# Side-chain requirements of an antibody Fv against a YdeI/OmpD-associated protein

The target was a YdeI/OmpD-associated family protein from Undibacterium.

Target sequence: MKSKISGGLVHELPFDFARTLTEKDVINIWEELTPIGRNEFICWVEDAKQEKTRTKRIVRAVEELLDGKKRPCCWVGCIHRTDKKPSKWQQDVLMDKKPYKSGAK

Starting Fv, numbered sequentially along each chain: VH: QVQLQQSGAELAKPGASVNLSCKASGYTFTSYSMHWVKQRPGQGLEWIGYIIPELGLISYNQQFKDKATLTADKSSSTAYMQLSRLTYEDSSVYYCARGPYGRSSYGYEEGVWGTGTTVTVSS VL: DVLMTQIPLSLPVSLGDQASISCRSSQNLTYNNSIRFLEWYLQKPGQSPKLLIYKASNRASGVPDRFSGSGSGTDFTLKISRVEAEDLGVYYCFQELYTPLTFGSGTKLEIK

Backbone model:
């Protein structure tokens, strides 16, 4: 495995995600993403509460990368960025925990 | 009770193939990786590879990539290793061992290994 | 491949002694300045390996507190504060950061 694979803007790439990117041979696609793009996939994966959900998100991220996506399909966006303020939607849904509907998974 | 039940001893001739199995019980098979390890008599441990059943991911030690084939059957919670084109140097004990994937250290904390399968290659 | 060098290869002790086993890797085993991917195993004669320490310093379930792991980067140590008869066998370090995953050559802990 390559000793260092790029992370996101504010999130480091967790090892299980890095291992999966390597084993599925998508490192080149991953490195071509912007730091913001990588950050959104990492944040989405890290948001999972259960290990099984986390694993499914990692698998889905690889599928979306192979399908040409540059952002996770149904992610509302990282709230941990320090370079901009959360949008009203991010504030309402992720920080204030208001209900919302996302795309089907 | 978390357990890995390995298949019984194998006696094979040079050039043959054998299939080893490792049946998991007492935990969710698809939440962990499964590793395979070789140990020749009186010698140290060699890592063969792992499979992550939920992801269909397999990683091989390059020294074993043309010797071992790893598979898993999620419906039976069983990992398999086929050893092909056997030689006398393949005579060893082969272990399966549960490993983690994801952020959990659960698999490590329990340290679950099978009891090993002895393969003897003899003419 | 990451080379794992264990010292000593043989460690004769008396029961009750402190024992110390060193493991050096050819590569830094820390991921993101946080996780140290180094394990210690004990294999008693005729048995499968048993996990003692994971992530360099965490004891596995059921492992007595006389076992401790330490180290970072490329240098790691397993200590046994008071050796008991059940501690005799071969100890292996193992790195899980770089494929192929690699074991050290082993350290045999035995009675003087």
């Amino acid at each position: 495995m390559k000793s260092k694979i790029s992370g996101g803007l504010v999130h480091e790439l967790p090892f299980d995600f890095a291992r999966t990117l390597t084993e599925k041979d998508v490192i080149n696609i991953w490195e071509e993403l912007t730091p913001i793009g990588r950050n959104e996939f990492i944040c989405w994966v890290e948001d999972a509460k259960q290990e099984k959900t986390r694993t499914k998100r990692i698998v889905r991220a690889v599928e979306e990368l192979l399908d040409g996506k540059k952002r996770p399909c149904c992610w509302v966006g990282c709230i941990h960025r320090t370079d901009k303020k959360p949008s009203k939607w991010q504030q309402d849904v992720l920080m204030d925990k208001k209900p919302y509907k996302s795309g089907a998974k | 009770q978390v357990q890995l039940q390995q298949s019984g001893a194998e006696l094979a001739k040079p050039g043959a193939s054998v299939n080893l199995s490792c049946k998991a019980s007492g935990y969710t098979f698809t939440s962990y990786s499964m590793h395979w390890v070789k140990q020749r008599p009186g010698q140290g441990l060699e890592w063969i590879g792992y499979i992550i059943p939920e992801l269909g991911l397999i990683s091989y030690n390059q020294q074993f990539k043309d010797k071992a084939t790893l598979t898993a059957d999620k419906s039976s919670s069983t990992a398999y290793m086929q050893l092909s084109r056997l030689t006398y140097e393949d005579s060893s004990v082969y272990y399966c061992a549960r490993g983690p994937y994801g952020r959990s250290s659960y698999g490590y904390e329990e340290g679950v290994w099978g009891t090993g399968t002895t393969v003897t290659v003899s003419s | 491949d990451v080379l794992m060098t264990q010292i000593p290869l043989s460690l004769p002790v008396s029961l009750g002694d402190q024992a110390s086993i060193s493991c050096r890797s050819s590569q830094n085993l820390t991921y993101n300045n946080s996780i140290r991917f180094l394990e210690w195993y004990l294999q008693k004669p005729g048995q499968s390996p048993k996990l003692l320490i994971y992530k360099a310093s965490n004891r596995a379930s059921g492992v007595p507190d006389r076992f401790s792991g330490s180290g970072s980067g490329t240098d790691f140590t397993l200590k046994i504060s008071r050796v008991e008869a059940e501690d005799l066998g071969v100890y292996y370090c193992f790195q899980e950061l770089y494929t192929p995953l690699t074991f050290g050559s082993g350290t045999k802990l035995e009675i003087k």

All structures and outcomes here came from computational prediction, not laboratory measurement.

## Contacts across the heavy and light chains

The first variant, HC L57D + LC L97H + LC Y98L, had a strongly negative predicted binding outlook relative to the starting design, which served as the baseline. (HC and LC mark the binder's heavy and light chains; unprefixed residues belong to the target.) HC Leu57 had rested against Glu23 and Lys24, LC Leu97 against Phe15, and LC Tyr98 against Ser3. The variant could not be placed reliably on the target. An aspartate beside Glu23 may have been repelled, but no swap could be blamed individually.

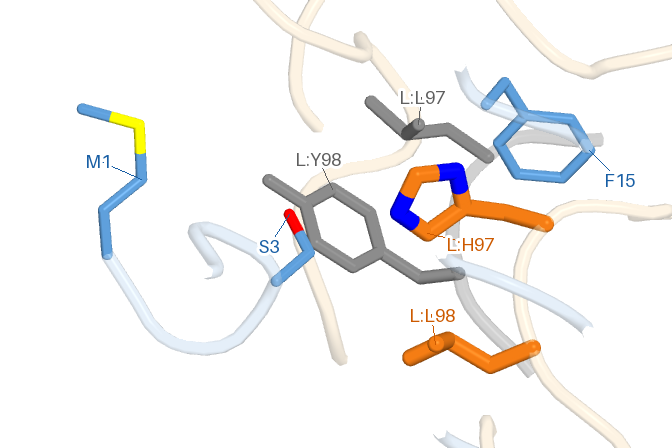
LC L97H + LC Y98L near Met1, Ser3 and Phe15, with old side chains gray, new ones orange and target residues blue. These views use one predicted model apiece and draw its polar contacts as dashes; only those that persist from model to model count as bonds in the text.

Under HC Y50T + LC Y31D + LC Y98L, predicted affinity fell sharply. HC Tyr50 had lain against Arg19, while LC Tyr31, in CDR-L1, had hydrogen-bonded to the Leu13 backbone and touched Pro14, Phe15 and Ala18. No dependable binding mode emerged. All the swaps removed aromatic rings, and aspartate seemed a particularly poor match for the nonpolar patch around Phe15.

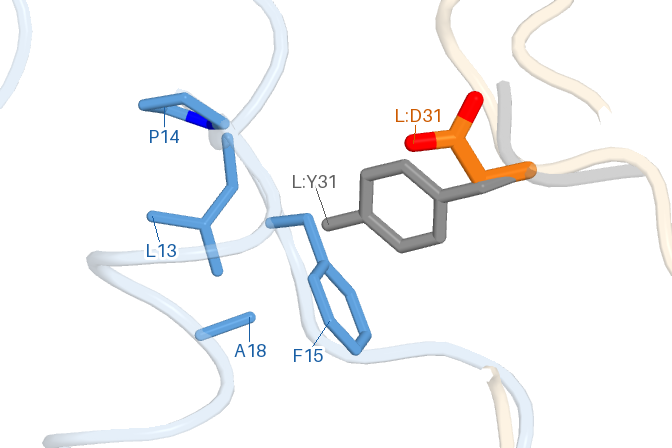
LC Y31D, overlaid on the earlier pose, with Leu13, Pro14, Phe15 and Ala18.

HC Y101N + HC R103H + LC Y31N was expected to lower affinity greatly. In CDR-H3, HC Tyr101 had contacted Thr55, and HC Arg103 had formed a salt bridge with Glu46 and a backbone hydrogen bond to Glu51, despite lying against the like-charged Arg54. The variant's position was uncertain. Shorter side chains plausibly lacked the reach for these contacts, and the LC Tyr31 ring was again missing.

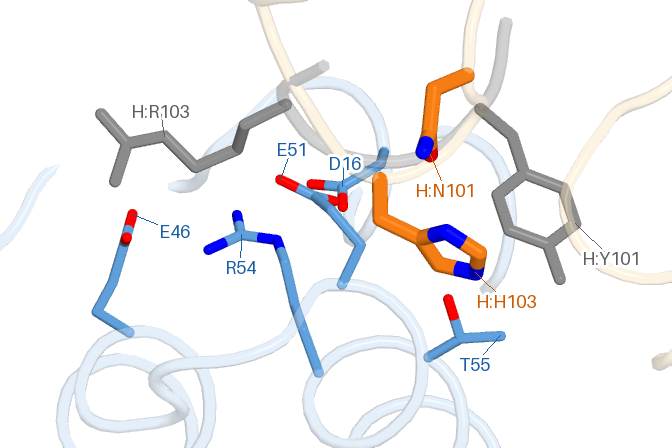
HC R103H + HC Y101N, overlaid on the earlier pose, with Glu46, Glu51, Arg54 and Thr55.

Once HC T30E + HC S59R + HC R103N was introduced, the modelled interaction weakened. HC Thr30 had made no stable contact, whereas HC Ser59 had hydrogen-bonded to Glu23. Asparagine could not reproduce the HC Arg103 salt bridge, a possible cause, although the complex was too uncertain for new contacts to be assigned.

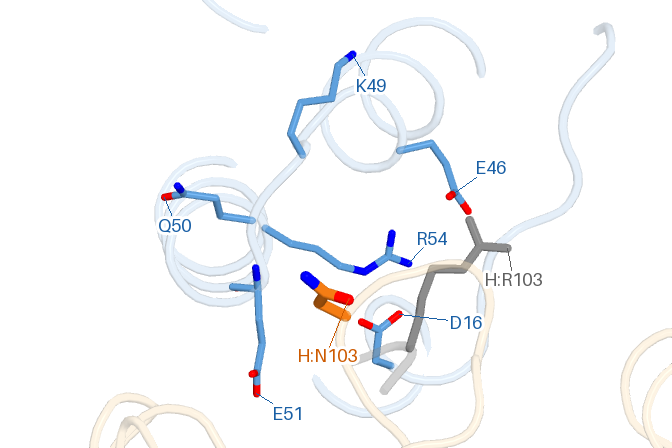
HC R103N near Glu46, Glu51 and Arg54.

## The light chain at Phe15 and Arg19

The LC F37V variant, still built from the starting design, was predicted to bind neither more strongly nor more weakly. Valine kept the CDR-L1 contact with Phe15, suggesting that a ring was unnecessary here. Hydrogen bonds from LC Asn32 to Leu13 and from LC Glu96 to Arg19 disappeared, while the heavy chain gained contact with Thr20. The swap was not retained.

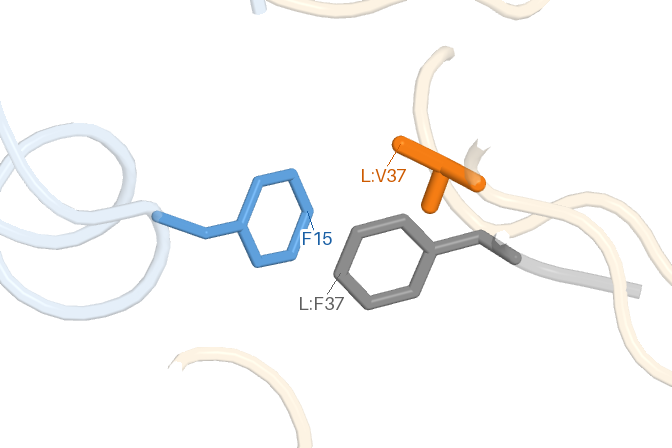
LC F37V beside Phe15.

For LC E96Q, the predicted binding outlook was positive, and this variant became the baseline. The CDR-L3 residue hydrogen-bonded to Arg19 through its backbone both before and after, so that bond did not require an acidic side chain. HC Arg103 also came to lie against Glu51, but these small differences did not clearly explain the gain.

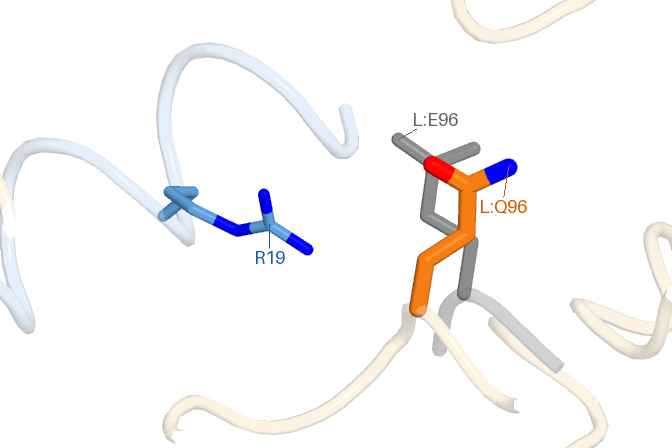
LC E96Q beside Arg19.

## The heavy chain at Lys52 and Phe15

Under HC T28D + HC S31I + LC F37L, computed affinity rose, and the swaps were carried forward together. Neither CDR-H1 position had previously engaged the target consistently. HC Asp28 now formed a salt bridge with Lys52, and HC Ile31 nestled against Glu51, Lys52 and Thr55, where it could cover the hydrocarbon portions of these polar residues.

LC Leu37 maintained contact with Phe15, although LC Leu97 lost it. HC Thr30 gained a hydrogen bond to Lys52, and the backbones of HC Leu55 and HC Gly56 bonded to Lys24. The broader heavy-chain footprint was a plausible source of the improvement.

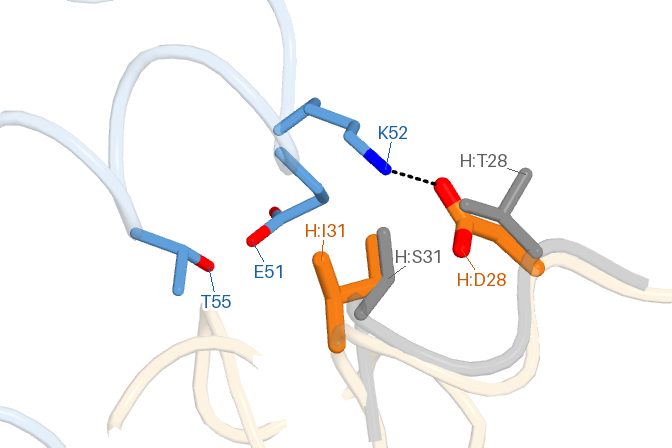
HC S31I + HC T28D with Glu51, Lys52 and Thr55, the old binder overlaid on the new pose.

HC I52H + HC G102I was expected to raise affinity, and the pair entered the baseline. HC Ile52 had lacked a stable contact, and histidine only grazed Thr55. HC Gly102 had merely brushed Asp16, Glu51 and Arg54, whereas isoleucine lay against Phe15 and made a main-chain hydrogen bond with Asp16.

New bonds also linked the backbones of HC Arg103 and Phe15, LC Asn32 and the Ile5 backbone, and the LC Leu97 backbone and Arg19, while LC Gln96 lost a bond to Arg19. Added nonpolar cover for Phe15 offered a reasonable explanation, though neither swap was tested alone.

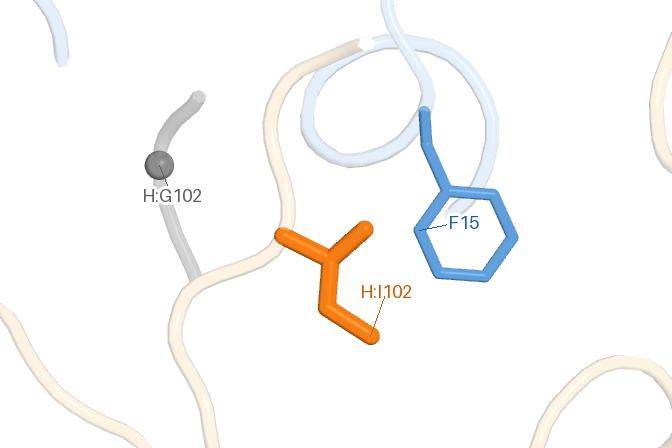
HC G102I beside Phe15, the old binder overlaid on the new pose.

## CDR-L1 and its surroundings

Once LC N32D was introduced, the predicted interaction remained essentially unaltered, and so did the baseline. Asparagine had hydrogen-bonded to the backbones of Ser3 and Ile5. Aspartate lost those bonds and sat near the similarly charged Glu12. The absence of a penalty suggested that this edge of the interface contributed little.

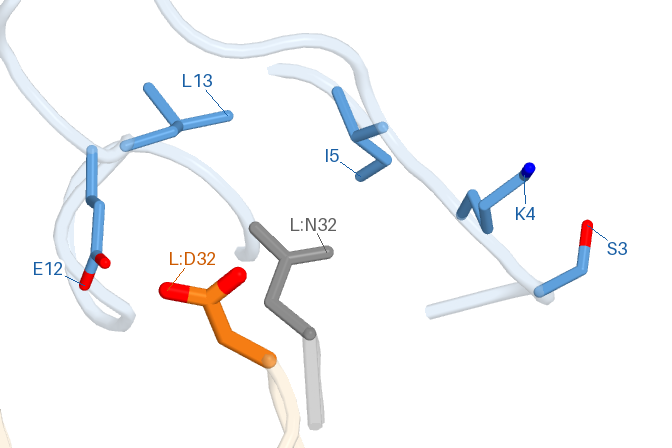
LC N32D near Ser3, Ile5 and Glu12.

The HC G107S + HC E109T + LC I35L variant was modelled as about equal to the baseline in affinity and was set aside. Neither CDR-H3 position engaged the target before or after. LC Leu35 met Phe15 more fully than isoleucine had, but HC Ile102 lost its contact with that ring, so one nonpolar contact may simply have replaced another.

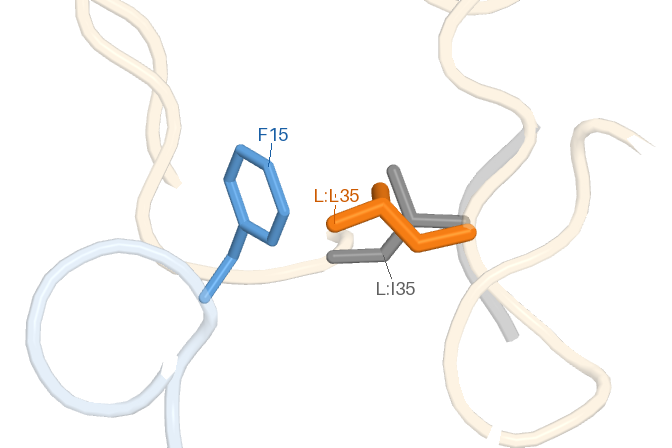
LC I35L beside Phe15.

For HC Y50P + LC L37I + LC L101G, the predicted binding outlook was strongly negative. LC Ile37 still reached Phe15, but proline lost the contact HC Tyr50 had made with Glu23, and glycine lost the faint one between LC Leu101 and Arg19. HC Ile31, HC Glu54 and HC Leu55 all parted from Thr55. Proline and glycine alter backbone preferences and may have disturbed the support for the loops.

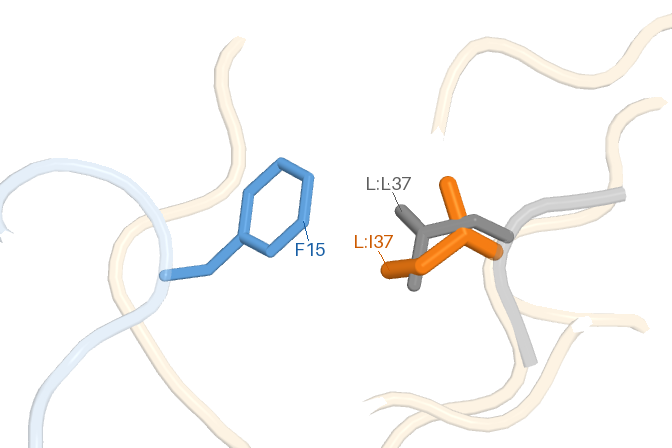
LC L37I beside Phe15.

## CDR-H2 and CDR-H3 along the helices

Under HC E54F + HC R103Y + LC N32L, predicted affinity dropped steeply. HC Phe54 kept glutamate's contacts with Thr55 and Lys56 and added Val59, while LC Leu32 gave up asparagine's hydrogen bonds. HC Arg103 had by now been salt-bridged to Glu51 and bonded to the Phe15 backbone; tyrosine did neither, only skimming Asp16 and Arg54. The HC Gly56 bond to Lys24 also vanished. Since losing the LC Asn32 bonds had been tolerated earlier, the heavy-chain swaps were the likelier cause.

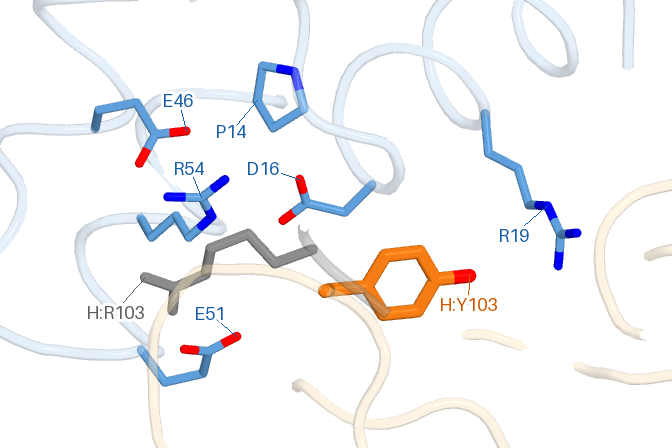
HC R103Y near Asp16, Glu51 and Arg54.

HC G56W alone was expected to lower affinity substantially. Glycine's backbone had hydrogen-bonded to Lys24, whereas tryptophan made only glancing contact with it. HC Leu55 shifted from Ile58 to Val59, and HC Ile31 left Thr55. The bulky indole apparently could not be accommodated without displacing CDR-H2.

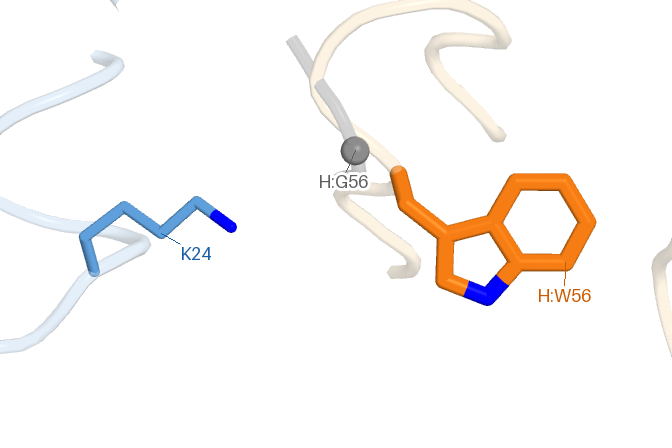
HC G56W beside Lys24.

Once HC L55I + HC I102G + LC S34G was introduced, the modelled interaction weakened markedly. HC Ile55 kept leucine's backbone bond to Lys24 and its contact with Thr55, but met Val59 instead of Ile58. HC Gly102 still bonded to Asp16 yet no longer covered Phe15, and LC Gly34 lost serine's marginal contact with Glu12. Hydrogen bonds gained by HC Tyr101 and HC Arg103 evidently did not offset these changes and the loss of the HC Gly56–Lys24 and HC Arg103–Phe15 bonds.

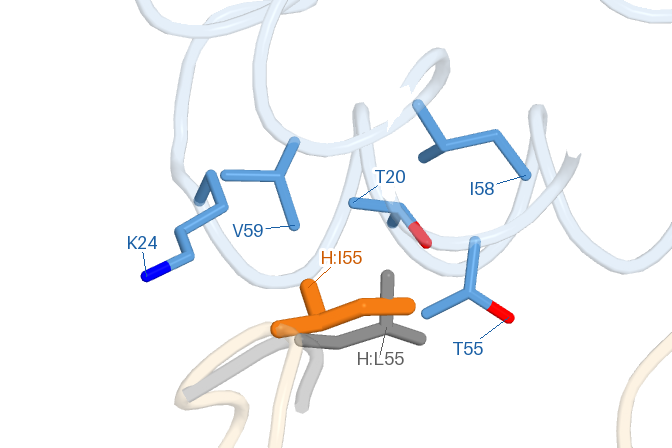
HC L55I among Lys24, Thr55, Ile58 and Val59.

The HC E54W + HC L57R + HC Y101A variant was predicted to be a much weaker binder than the baseline. HC Trp54 exchanged Thr55 for Val59, and HC Arg57 kept contact with Glu23 but not Lys24. HC Ala101 lost the hydrogen bonds and close contact that tyrosine had by then established with Asp16 and Glu51. The HC Gly56–Lys24 and HC Arg103–Phe15 bonds again disappeared, suggesting that both loops had loosened.

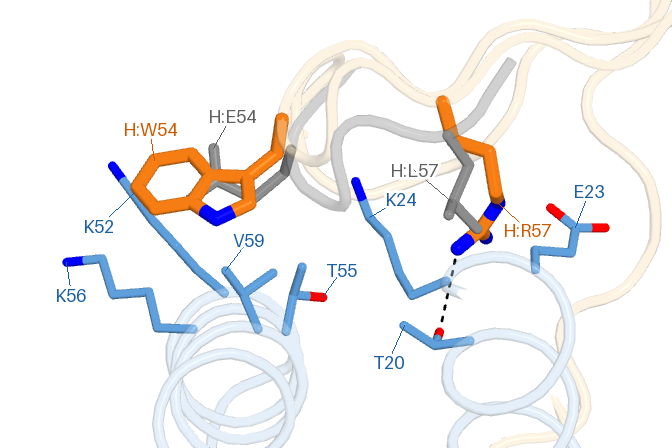
HC L57R + HC E54W near Glu23, Lys24, Thr55, Lys56 and Val59.

For HC G56R + LC N33G + LC I35F, the predicted binding outlook was neutral, and the baseline stood. HC Arg56 preserved the backbone bond to Lys24 and added a salt bridge with Glu63. LC Gly33 lost asparagine's slight contact with Lys4, and LC Phe35, like isoleucine, only brushed Phe15. Glycine was therefore not obligatory at HC 56; flexible arginine perhaps fitted where rigid tryptophan had not.

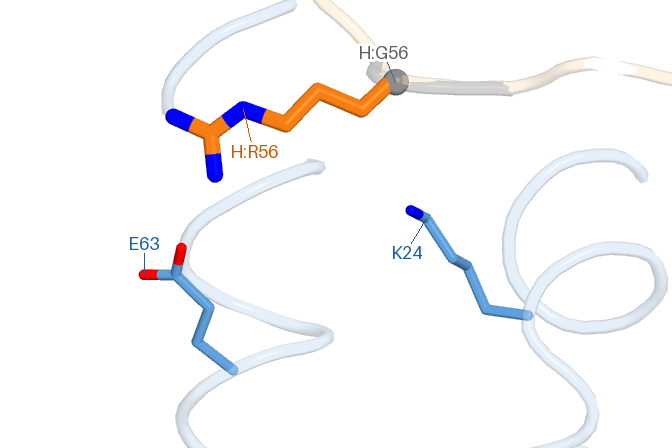
HC G56R with Lys24 and Glu63.

## The light chain near Glu12 and Leu13

Under HC E109T + LC S34V + LC T99V, computed affinity rose, and this variant became the baseline. HC 109 remained without a stable contact. LC Val34 grazed Glu12 as serine had, and LC Val99 added a faint contact with Arg19 to threonine's with Glu23. HC Arg103 gained contact with Glu51, while LC Tyr98 left Met1. These changes did not readily account for the gain, and HC E109T had already appeared in a neutral variant.

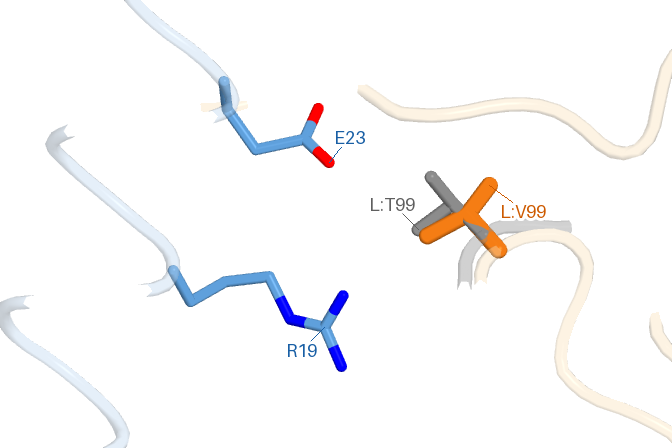
LC T99V near Arg19 and Glu23.

LC Y31S was expected to lower affinity severely. Tyrosine had spanned Met1, Phe15 and Ala18 while hydrogen-bonding to the Leu13 backbone; with serine, no reliable complex was obtained. Serine retained a hydroxyl but presumably lacked the reach and nonpolar surface of the ring. This single swap also suggested that losing LC Tyr31 could have sufficed to undermine the earlier aspartate and asparagine variants.

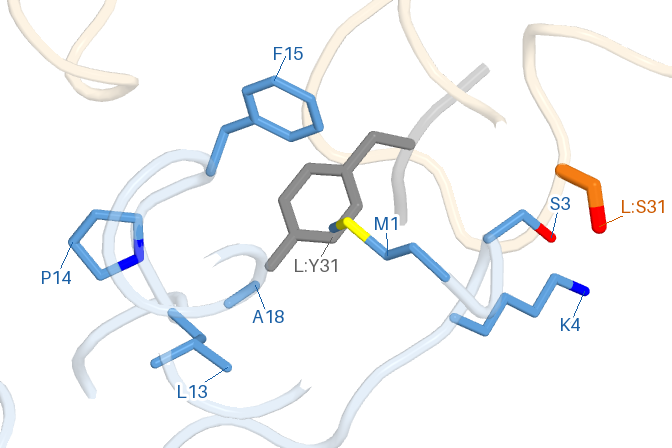
LC Y31S, overlaid on the earlier pose, with Met1, Leu13, Phe15 and Ala18.

## Requirements of the interface

The best design carried HC T28D + S31I + I52H + G102I + E109T and LC S34V + F37L + E96Q + T99V. Its interface was modelled with confidence, and it was predicted to bind far better than the starting Fv.

Final sequence: VH: QVQLQQSGAELAKPGASVNLSCKASGYDFTIYSMHWVKQRPGQGLEWIGYIHPELGLISYNQQFKDKATLTADKSSSTAYMQLSRLTYEDSSVYYCARGPYIRSSYGYTEGVWGTGTTVTVSS VL: DVLMTQIPLSLPVSLGDQASISCRSSQNLTYNNVIRLLEWYLQKPGQSPKLLIYKASNRASGVPDRFSGSGSGTDFTLKISRVEAEDLGVYYCFQQLYVPLTFGSGTKLEIK

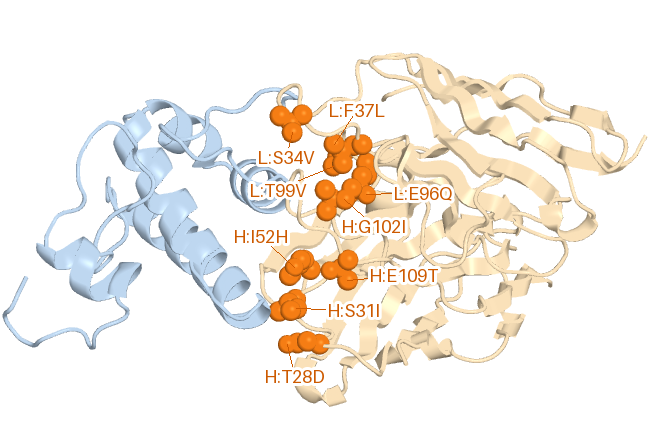
The final complex, with the target pale blue, the binder pale orange and side chains differing from the start as orange spheres.

The predictions favored nonpolar cover for Phe15, supplied by tyrosine at LC 31, isoleucine at HC 102 and a hydrophobic residue, not necessarily aromatic, at LC 37. Around Glu51, Lys52 and Thr55 they favored aspartate at HC 28, isoleucine at HC 31 and arginine at HC 103, with HC Tyr101 bonding to Asp16. Near Lys24 they favored leucines at HC 55 and HC 57 and an undisturbed CDR-H2 backbone. Most of these preferences rested on combined swaps, although glutamine was preferred to glutamate at LC 96 in isolation.

The clearest changes to avoid were a small polar residue at LC 31 and tryptophan at HC 56. Variants that replaced HC Tyr50, HC Tyr101 or HC Arg103, or put an aromatic residue at HC 54, also fared poorly, though always alongside other swaps. LC 32 to 35 appeared more tolerant, and extra contacts brought no predicted benefit when those at Phe15, Lys24 or Thr55 were lost.